# Mutating a minibinder against a Flavobacterium acyl-CoA thioester hydrolase

The target is an acyl-CoA thioester hydrolase from Flavobacterium.

Target sequence: MICKNYVVTGEDVNDYMVMEDTAYISYTMRLLYHFLFDNGFSKEKLNYMHLGLQEGNHELIFHRKLMFTEHFFVRIKYCNIEDKINIKSYFFNSKNQCCAEVIKELEWFDSLNKKIIPAPRKIKKHFNSNSLKLNA

Starting binder sequence: SESRVEELVKKVKKYAKERGGNPEKGVRNFLINLLDNLEDEAKELEKNIEKVLKDEELYKEYIYTKYEIERAKELLKES

Here is the predicted structure of the unmutated complex.
């Protein structure tokens, strides 16, 4: 289970001092790359393999505002990377109240041939028994 | 000596100035949203007020939340 603690910075907020949509997406992407890194696929290794992640659709569900200077933590509910990449994260305030839910879709991208591809065999073989799936 | 709300307002002013923005507008926006969150917290605690009054930690949380609401309202009137 991946869980990371943060503080809402000025870079995260809109003019109302509330965490903006793009910040939620950015934190979720940060956790995805951390998950890949922990499983032996650093950004450097992915670049060497000519692999990238092309961003697709996302869904945001808001329950409570996260405000400038608030402490929060993010948990991955599930992360599937075997074909199309699909990650869901929860954002919690310091009182353990769920503030937001993020679903982010991505595709594997072949940077050498500049096309979307299914998950490479090496990736699928590595993660077929190691996929992070957390059901709430 | 200062309340948590007053400390946060100082941070908001500093941030707004560093970005070349209007600190008074930044503070007003922050306090409006902070009040919404604080009032929601107070309402959640009030749903179980009998439990809150019997639990030392919940009671402290409730009283402090009410205090922060009053300070935020006072600061908002000044801004």
């Amino acid at each position: 289970m991946i869980c990371k603690n943060y503080v809402v910075t000025g870079e995260d907020v809109n003019d109302y001092m509330v965490m903006e949509d793009t910040a939620y997406i950015s934190y979720t992407m940060r956790l995805l790359y951390h998950f890949l890194f922990d499983n032996g696929f650093s950004k450097e290794k992915l670049n060497y393999m000519h692999l990238g992640l092309q961003e697709g659709n996302h869904e945001l569900i808001f329950h409570r505002k996260l405000m400038f200077t608030e402490h929060f933590f993010v948990r991955i509910k599930y992360c599937n990377i075997e074909d199309k990449i699909n990650i869901k994260s929860y954002f919690f305030n310091s009182k353990n109240q769920c503030c937001a839910e993020v679903i982010k879709e991505l595709e594997w991208f072949d940077s050498l041939n500049k096309k979307i591809i299914p998950a490479p065999r090496k990736i699928k073989k590595h993660f077929n028994s190691n996929s992070l799936k957390l059901n709430a | 000596s200062e309340s948590r709300v007053e400390e946060l307002v100082k941070k908001v002013k500093k941030y707004a100035k560093e970005r070349g923005g209007n600190p008074e507008k930044g503070v007003r926006n922050f306090l409006i949203n902070l009040l919404d969150n604080l009032e929601d917290e107070a309402k959640e605690l009030e749903k179980n007020i009998e439990k809150v009054l019997k639990d030392e930690e919940l009671y402290k949380e409730y009283i402090y939340t009410k205090y922060e609401i009053e300070r935020a309202k006072e600061l908002l009137k000044e801004s």

All structures and binding outcomes described here come from computation, and none has been measured.

## 1. p.Lys11Leu and p.Asn37Asp

Combining p.Lys11Leu in binder helix 1 with p.Asn37Asp in helix 2 is expected to hurt. In the starting binder, Lys11 rests against target Thr69, and Asn37 hydrogen-bonds to the backbone of target Lys65. The variant cannot be placed reliably, so its contacts are unknown. Aspartate lacks asparagine's hydrogen-bond donor, which could cost the backbone bond, but either mutation may be responsible. The starting design remains the template, the best design so far and the one on which the next variant is built.

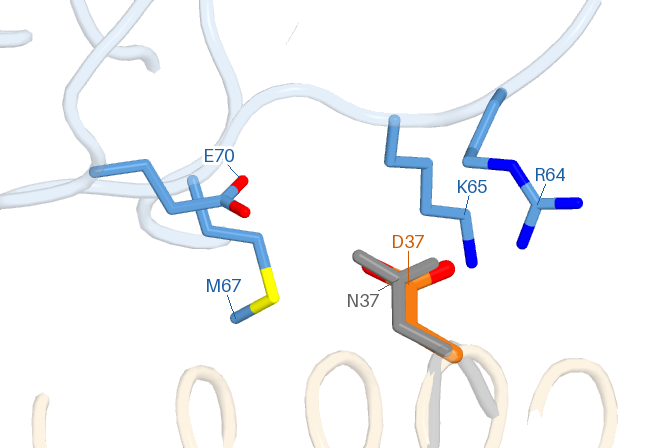
The p.Asn37Asp site, overlaid on the template's pose near target Arg64, Lys65, Met67 and Glu70, with the old side chain gray, the new one orange and target residues blue. These views use one predicted model apiece and draw its polar contacts as dashes; the text counts only contacts that most of the models share.

## 2. p.Leu34Ala and p.Glu41Asp

The helix 2 pair p.Leu34Ala and p.Glu41Asp is predicted to be beneficial. Binder Leu34 lies against target Met67, which the smaller alanine only grazes. Binder Glu41 forms a salt bridge with target Lys95 and a hydrogen bond with target Gln97, whereas Asp41 pairs with both Arg64 and Lys95 of the target. The shorter acid may sit better between these positive groups, although its effect cannot be separated from the alanine's. Both mutations enter the template.

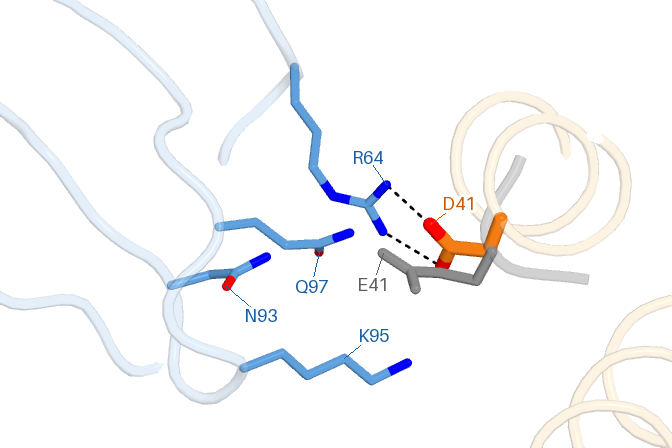
The p.Glu41Asp site with target Arg64, Asn93, Lys95 and Gln97.

## 3. p.Leu8Gln, p.Lys11Ala and p.Val12Thr

In helix 1, p.Leu8Gln, p.Lys11Ala and p.Val12Thr are together expected to help. Binder Leu8 hardly reaches target Thr69 in the template, while Gln8 hydrogen-bonds to it. Binder Ala11 gives up the lysine's packing on target Thr69 and only brushes that residue and its neighbor Phe68. Binder Thr12 keeps the valine's contact with target Met17 but loses that with Phe68.

A polar partner for the target's threonine hydroxyl plausibly outweighs the lost packing, though no mutation is tested alone. All three are carried forward.

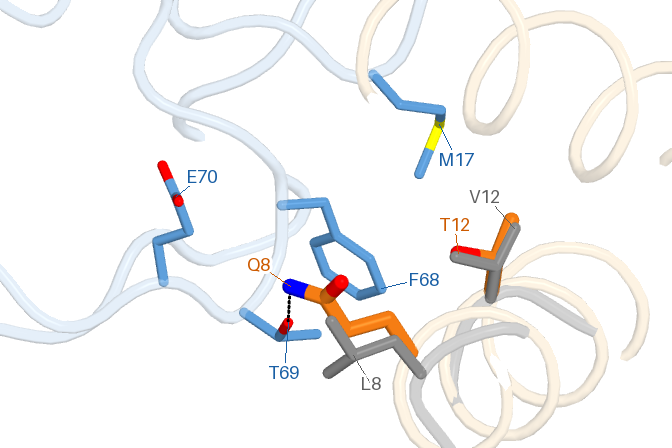
The p.Val12Thr and p.Leu8Gln sites with target Met17, Phe68, Thr69 and Glu70.

## 4. p.Ala16Val and p.Ser79Val

A benefit is predicted for p.Ala16Val in helix 1 combined with p.Ser79Val at the binder's C terminus. Ala16 has no stable contact with the target, and Val16 just reaches target Met17. Position 79 makes no lasting contact with either side chain. The larger valine may add a little hydrophobic cover beside the methionine, but so faint a contact does not really explain the gain. This variant becomes the template.

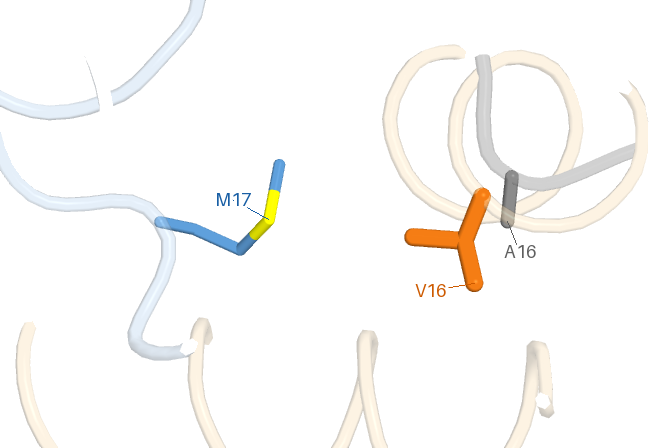
The p.Ala16Val site with target Met17.

## 5. p.Asp55Ser and p.Ala72Gly

The loop mutation p.Asp55Ser, with p.Ala72Gly in helix 4, is predicted to be neutral. Neither binder position engages the target before or after. Elsewhere, binder Asn33 loses its hydrogen bond to the backbone of target Tyr16, which suggests that this bond can drop out of a model at little cost. The template is unchanged.

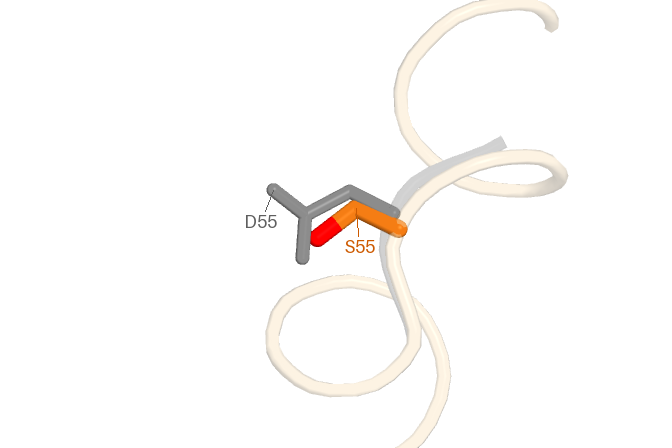
The p.Asp55Ser site, with no target residue near enough to draw.

## 6. p.Asp41Val and p.Glu61Tyr

Together, p.Asp41Val in helix 2 and p.Glu61Tyr in helix 4 are expected to hurt badly. The template's Asp41 forms salt bridges with target Arg64 and Lys95, and here also hydrogen-bonds to target Gln97. Valine keeps only a glancing contact with Arg64. Binder Tyr61 lies against target Lys95 and Gln97 and hydrogen-bonds to the latter, but the glutamate's salt bridge to Lys95 is gone.

Binder Asn33 also loses its bond to target Tyr16, and binder Asn37 its packing against target Arg64. The likeliest reading is that this basic patch needs negative charge, for which the tyrosine's new contacts are a poor substitute. Neither mutation is kept.

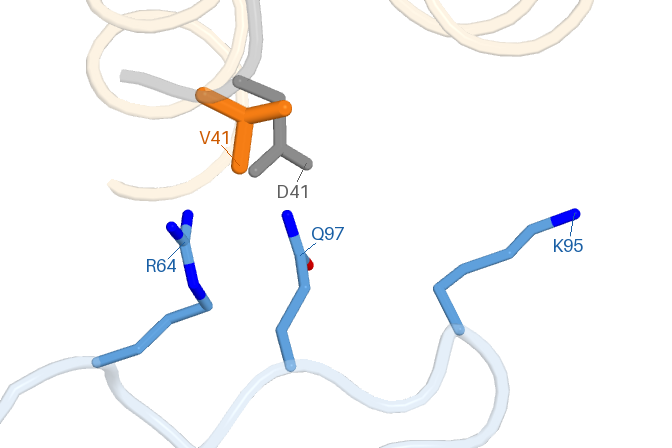
The p.Asp41Val site with target Arg64, Lys95 and Gln97.

## 7. p.Glu18Ser and p.Leu53Pro

Little change is expected from p.Glu18Ser in helix 1 and p.Leu53Pro in helix 3. Old and new residues alike lack persistent contact with the target. Proline often disrupts a helix, but position 53 is close to a loop, where it may be easier to accommodate. The template stays as it is.

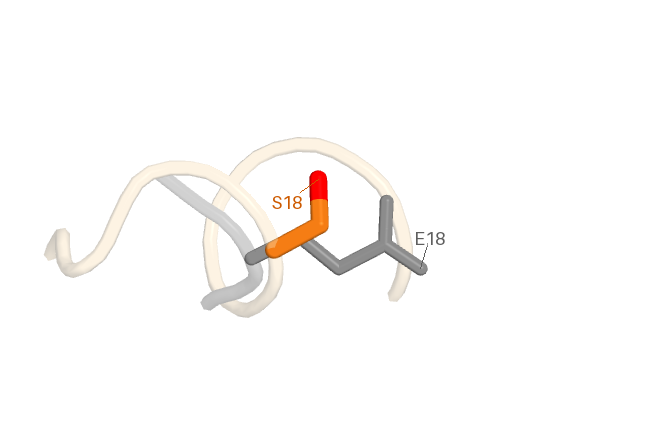
The p.Glu18Ser site, with no target residue in drawing range.

## 8. p.Glu24Asn, p.Asp55Ser and p.Glu61Asp

The variant carrying p.Glu24Asn, p.Asp55Ser and p.Glu61Asp is predicted to be neutral. Binder positions 24, in helix 2, and 55, in a loop, stay out of the interface. In helix 4, Asp61 preserves the salt bridge that Glu61 makes with target Lys95. Charge therefore seems to matter more than length here, perhaps because the flexible lysine can meet either acid. The mutations are not adopted.

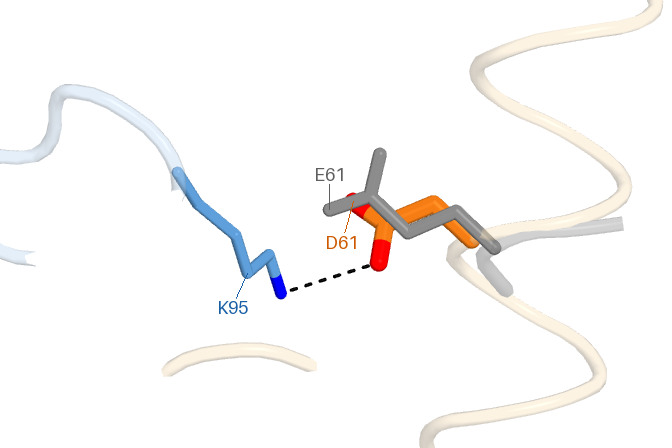
The p.Glu61Asp site with target Lys95.

## 9. p.Glu18Ser, p.Glu50Lys and p.Tyr59Gln

Introducing p.Glu18Ser, p.Glu50Lys and p.Tyr59Gln, in helices 1, 3 and 4 respectively, is expected neither to help nor to hurt. None of these binder positions holds a target contact in either design. The binder's net charge becomes more positive, so acids appear to matter mainly where they have a partner on the target. The template is retained.

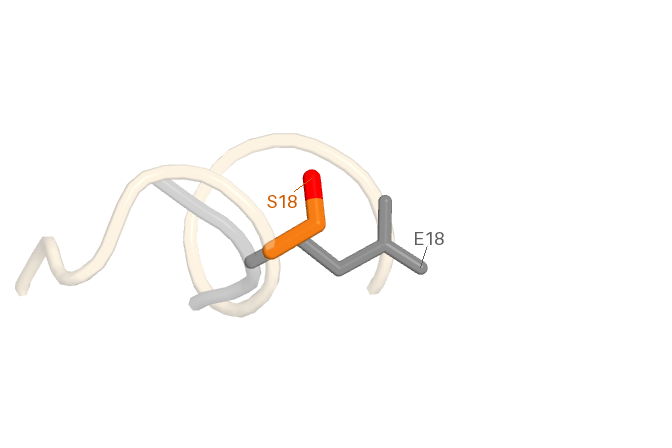
The p.Glu18Ser site, with no target residue close enough to show.

## 10. p.Tyr15Ser, p.Asn33Val and p.Glu61Ile

The combination of p.Tyr15Ser, p.Asn33Val and p.Glu61Ile is predicted to be strongly deleterious. In binder helix 1, Tyr15 lies against target Gly10 and Phe68 and hydrogen-bonds to the Gly10 backbone. The much shorter serine retains only the Phe68 contact. In helix 2, Val33 fits against target Tyr16, Val18, Lys65 and Met67 but cannot make the asparagine's bond to the Tyr16 backbone. In helix 4, Ile61 loses the salt bridge to target Lys95 and finds no other partner.

Binder Arg19 picks up a bond to the target's Gly10 backbone, while binder Asp36 loses its salt bridge to target Lys65. The cost probably reflects polar contacts failing across the interface and cannot be assigned to one mutation. The variant is set aside.

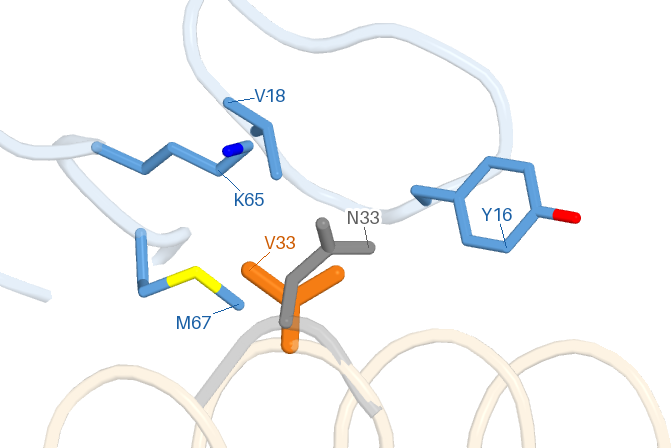
The p.Asn33Val site with target Tyr16, Val18, Lys65 and Met67.

## 11. p.Asn33His, p.Asp41His and p.Glu61Arg

Making p.Asn33His, p.Asp41His and p.Glu61Arg at once is expected to hurt considerably. Binder His33 keeps the asparagine's neighbors but touches target Tyr16 without bonding to its backbone. Binder His41 contacts target Lys95 and still hydrogen-bonds to target Gln97, yet the aspartate's salt bridges to Arg64 and Lys95 disappear. Binder Arg61 scarcely meets target Lys95, whose charge it now shares.

Binder Glu44 takes up contacts with target Arg64 and Gln97, evidently without compensating, and binder Asn37 no longer rests on Arg64. As in variant 6, removing the acids that face the basic patch is a likely cause. The template stands.

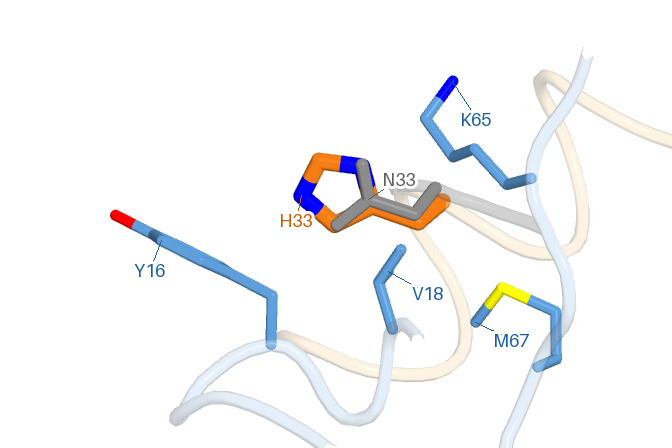
The p.Asn33His site with target Tyr16, Val18, Lys65 and Met67.

## 12. p.Glu7Lys and p.Val27Ala

The prediction for p.Glu7Lys in helix 1 with p.Val27Ala in helix 2 is neutral. Both helices contribute to the interface, but these positions make no regular target contact with either old or new side chains. That probably explains why a charge reversal and a smaller hydrophobic residue are tolerated. Neither is carried forward.

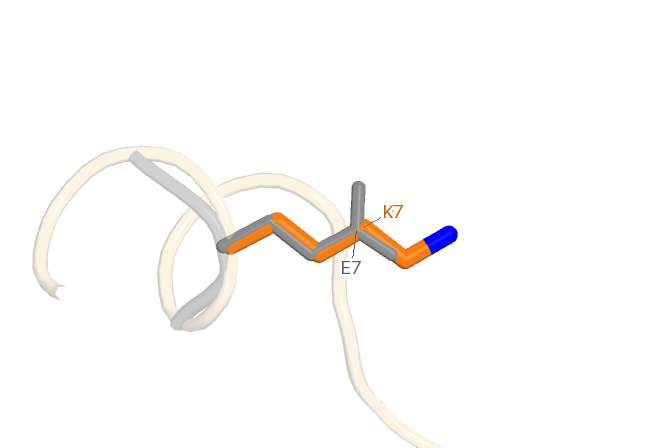
The p.Glu7Lys site, with no target residue near enough to appear.

## 13. p.Glu50Lys and p.Glu74Lys

Reversing charges with p.Glu50Lys in helix 3 and p.Glu74Lys in helix 4 is expected to make little difference. The glutamates have no settled partners on the target, and the lysines gain none. This agrees with variant 9 in suggesting that the location of a charge counts for more than the binder's total. The template is unaltered.

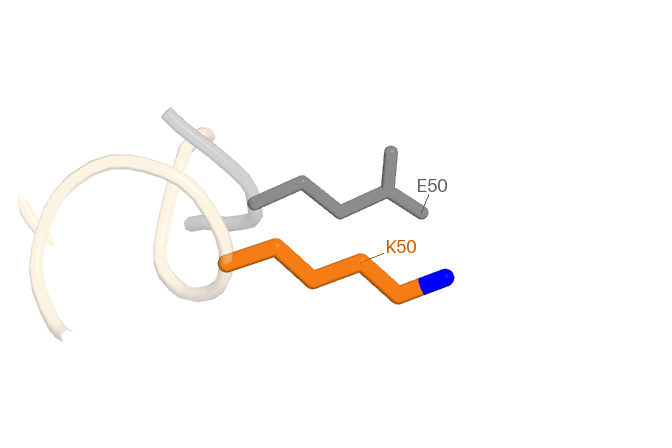
The p.Glu50Lys site, with no target residue within drawing distance.

## 14. p.Gln8Gly, p.Phe30Lys and p.Glu61Ala

Jointly, p.Gln8Gly, p.Phe30Lys and p.Glu61Ala are predicted to be highly deleterious. In the template, Gln8 hydrogen-bonds to target Thr69 and Glu61 pairs with target Lys95. Binder Phe30, in helix 2, nestles against target Met17, Met67 and Phe68.

No trustworthy arrangement of the complex emerges for the variant, so any explanation rests on chemistry. Lysine would bring a charge to a hydrophobic patch, glycine and alanine cannot make the old side-chain bonds, and glycine may also loosen helix 1. None of these mutations joins the template.

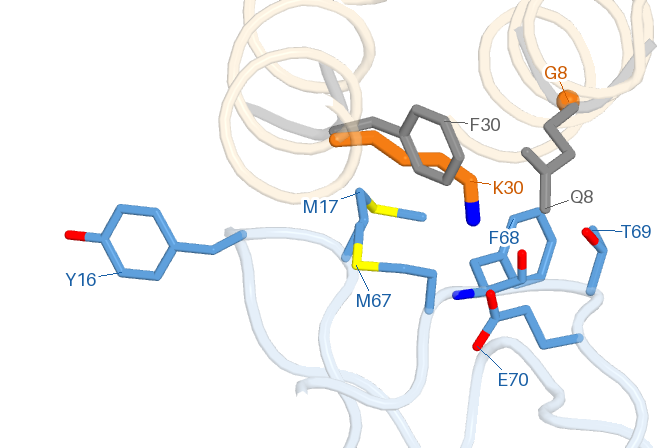
The p.Phe30Lys and p.Gln8Gly sites, overlaid on the template's pose, with target Tyr16, Met17, Met67, Phe68, Thr69 and Glu70.

## 15. p.Gln8Tyr, p.Phe30Ala and p.Asn33Arg

With p.Gln8Tyr, p.Phe30Ala and p.Asn33Arg, predicted binding suffers greatly. Binder Tyr8 exchanges the hydrogen bond to target Thr69 for packing against target Met67 and Phe68. Binder Ala30 loses those same residues and reaches only target Met17. Binder Arg33 lies along target Tyr16, Val18, Lys65 and Met67 without the asparagine's backbone bond, and binder Asp41 loses its bond to target Gln97.

An aromatic ring at position 8 apparently cannot make up for these losses, although the share due to each mutation is unknown. The template is kept.

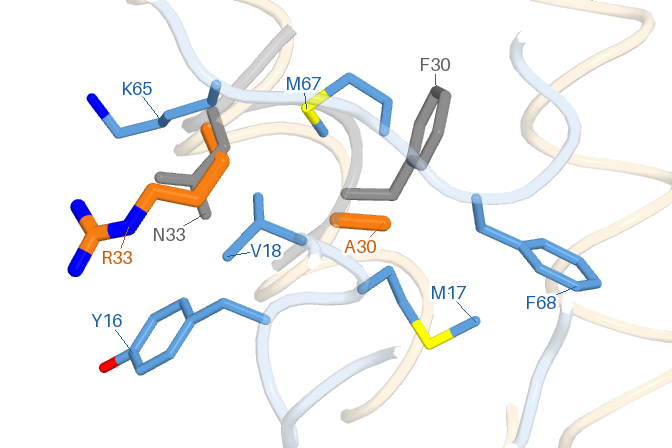
The p.Asn33Arg and p.Phe30Ala sites with target Tyr16, Met17, Val18, Lys65, Met67 and Phe68.

## 16. p.Gln8His, p.Phe30Met and p.Asn37Pro

The set p.Gln8His, p.Phe30Met and p.Asn37Pro is expected to hurt severely. The template's Gln8 bonds to target Thr69, its Phe30 covers the hydrophobic patch, and its Asn37 rests against target Arg64 and Lys65 while bonding to the Lys65 backbone. The variant's placement is too uncertain to assign new contacts. Proline cannot donate that hydrogen bond and may distort helix 2, while methionine lacks phenylalanine's broad, flat face. The histidine could also contribute. The variant is not adopted.

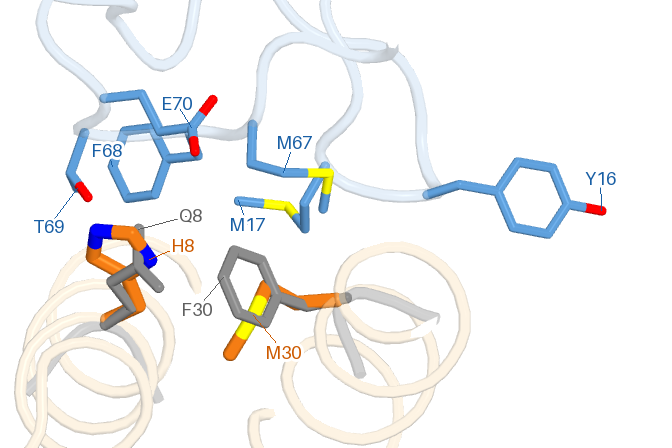
The p.Phe30Met and p.Gln8His sites, overlaid on the template's pose, with target Tyr16, Met17, Met67, Phe68, Thr69 and Glu70.

## The final design and what the target wants

The best design is variant 4, which carries p.Leu8Gln, p.Lys11Ala, p.Val12Thr, p.Ala16Val, p.Leu34Ala, p.Glu41Asp and p.Ser79Val. It is predicted to bind far better than the starting design, and its interface is modelled with confidence.

Final binder sequence: SESRVEEQVKATKKYVKERGGNPEKGVRNFLINALDNLEDDAKELEKNIEKVLKDEELYKEYIYTKYEIERAKELLKEV

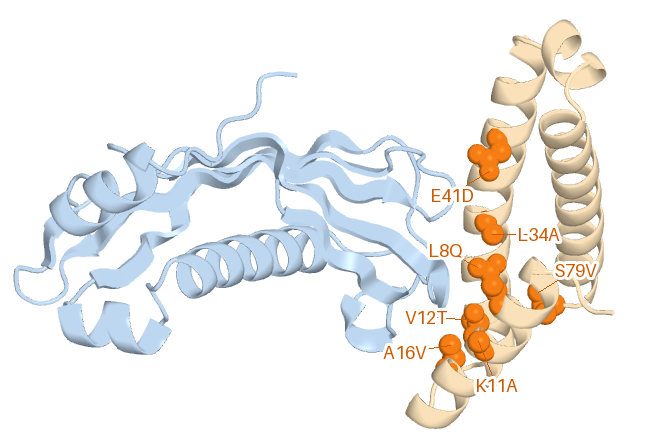
The final complex, with the target pale blue, the binder pale orange and side chains that differ from the start as orange spheres.

The predictions favor acids facing the target's basic residues: aspartate at binder position 41 for target Arg64 and Lys95, either acid at 61 for Lys95, and binder Asp36 for target Lys65. They also favor a large aromatic residue, binder Phe30, against target Met17, Met67 and Phe68, with binder Thr12 adding contact to Met17.

Around that patch, the favored design uses polar side chains. Binder Tyr15, Asn29, Asn33 and Asn37 bond to the target backbone at Gly10, Asp15, Tyr16 and Lys65 respectively, and binder Gln8 bonds to target Thr69. These preferences are inferred from grouped mutations, and for Asn29 and Asp36 from modelled contacts alone.

The combinations to avoid, by these predictions, remove the acids at binder positions 41 and 61, replace Phe30 or Asn37, or strip several backbone-binding side chains together. Changes away from the interface, even charge reversals, are mostly expected to be neutral.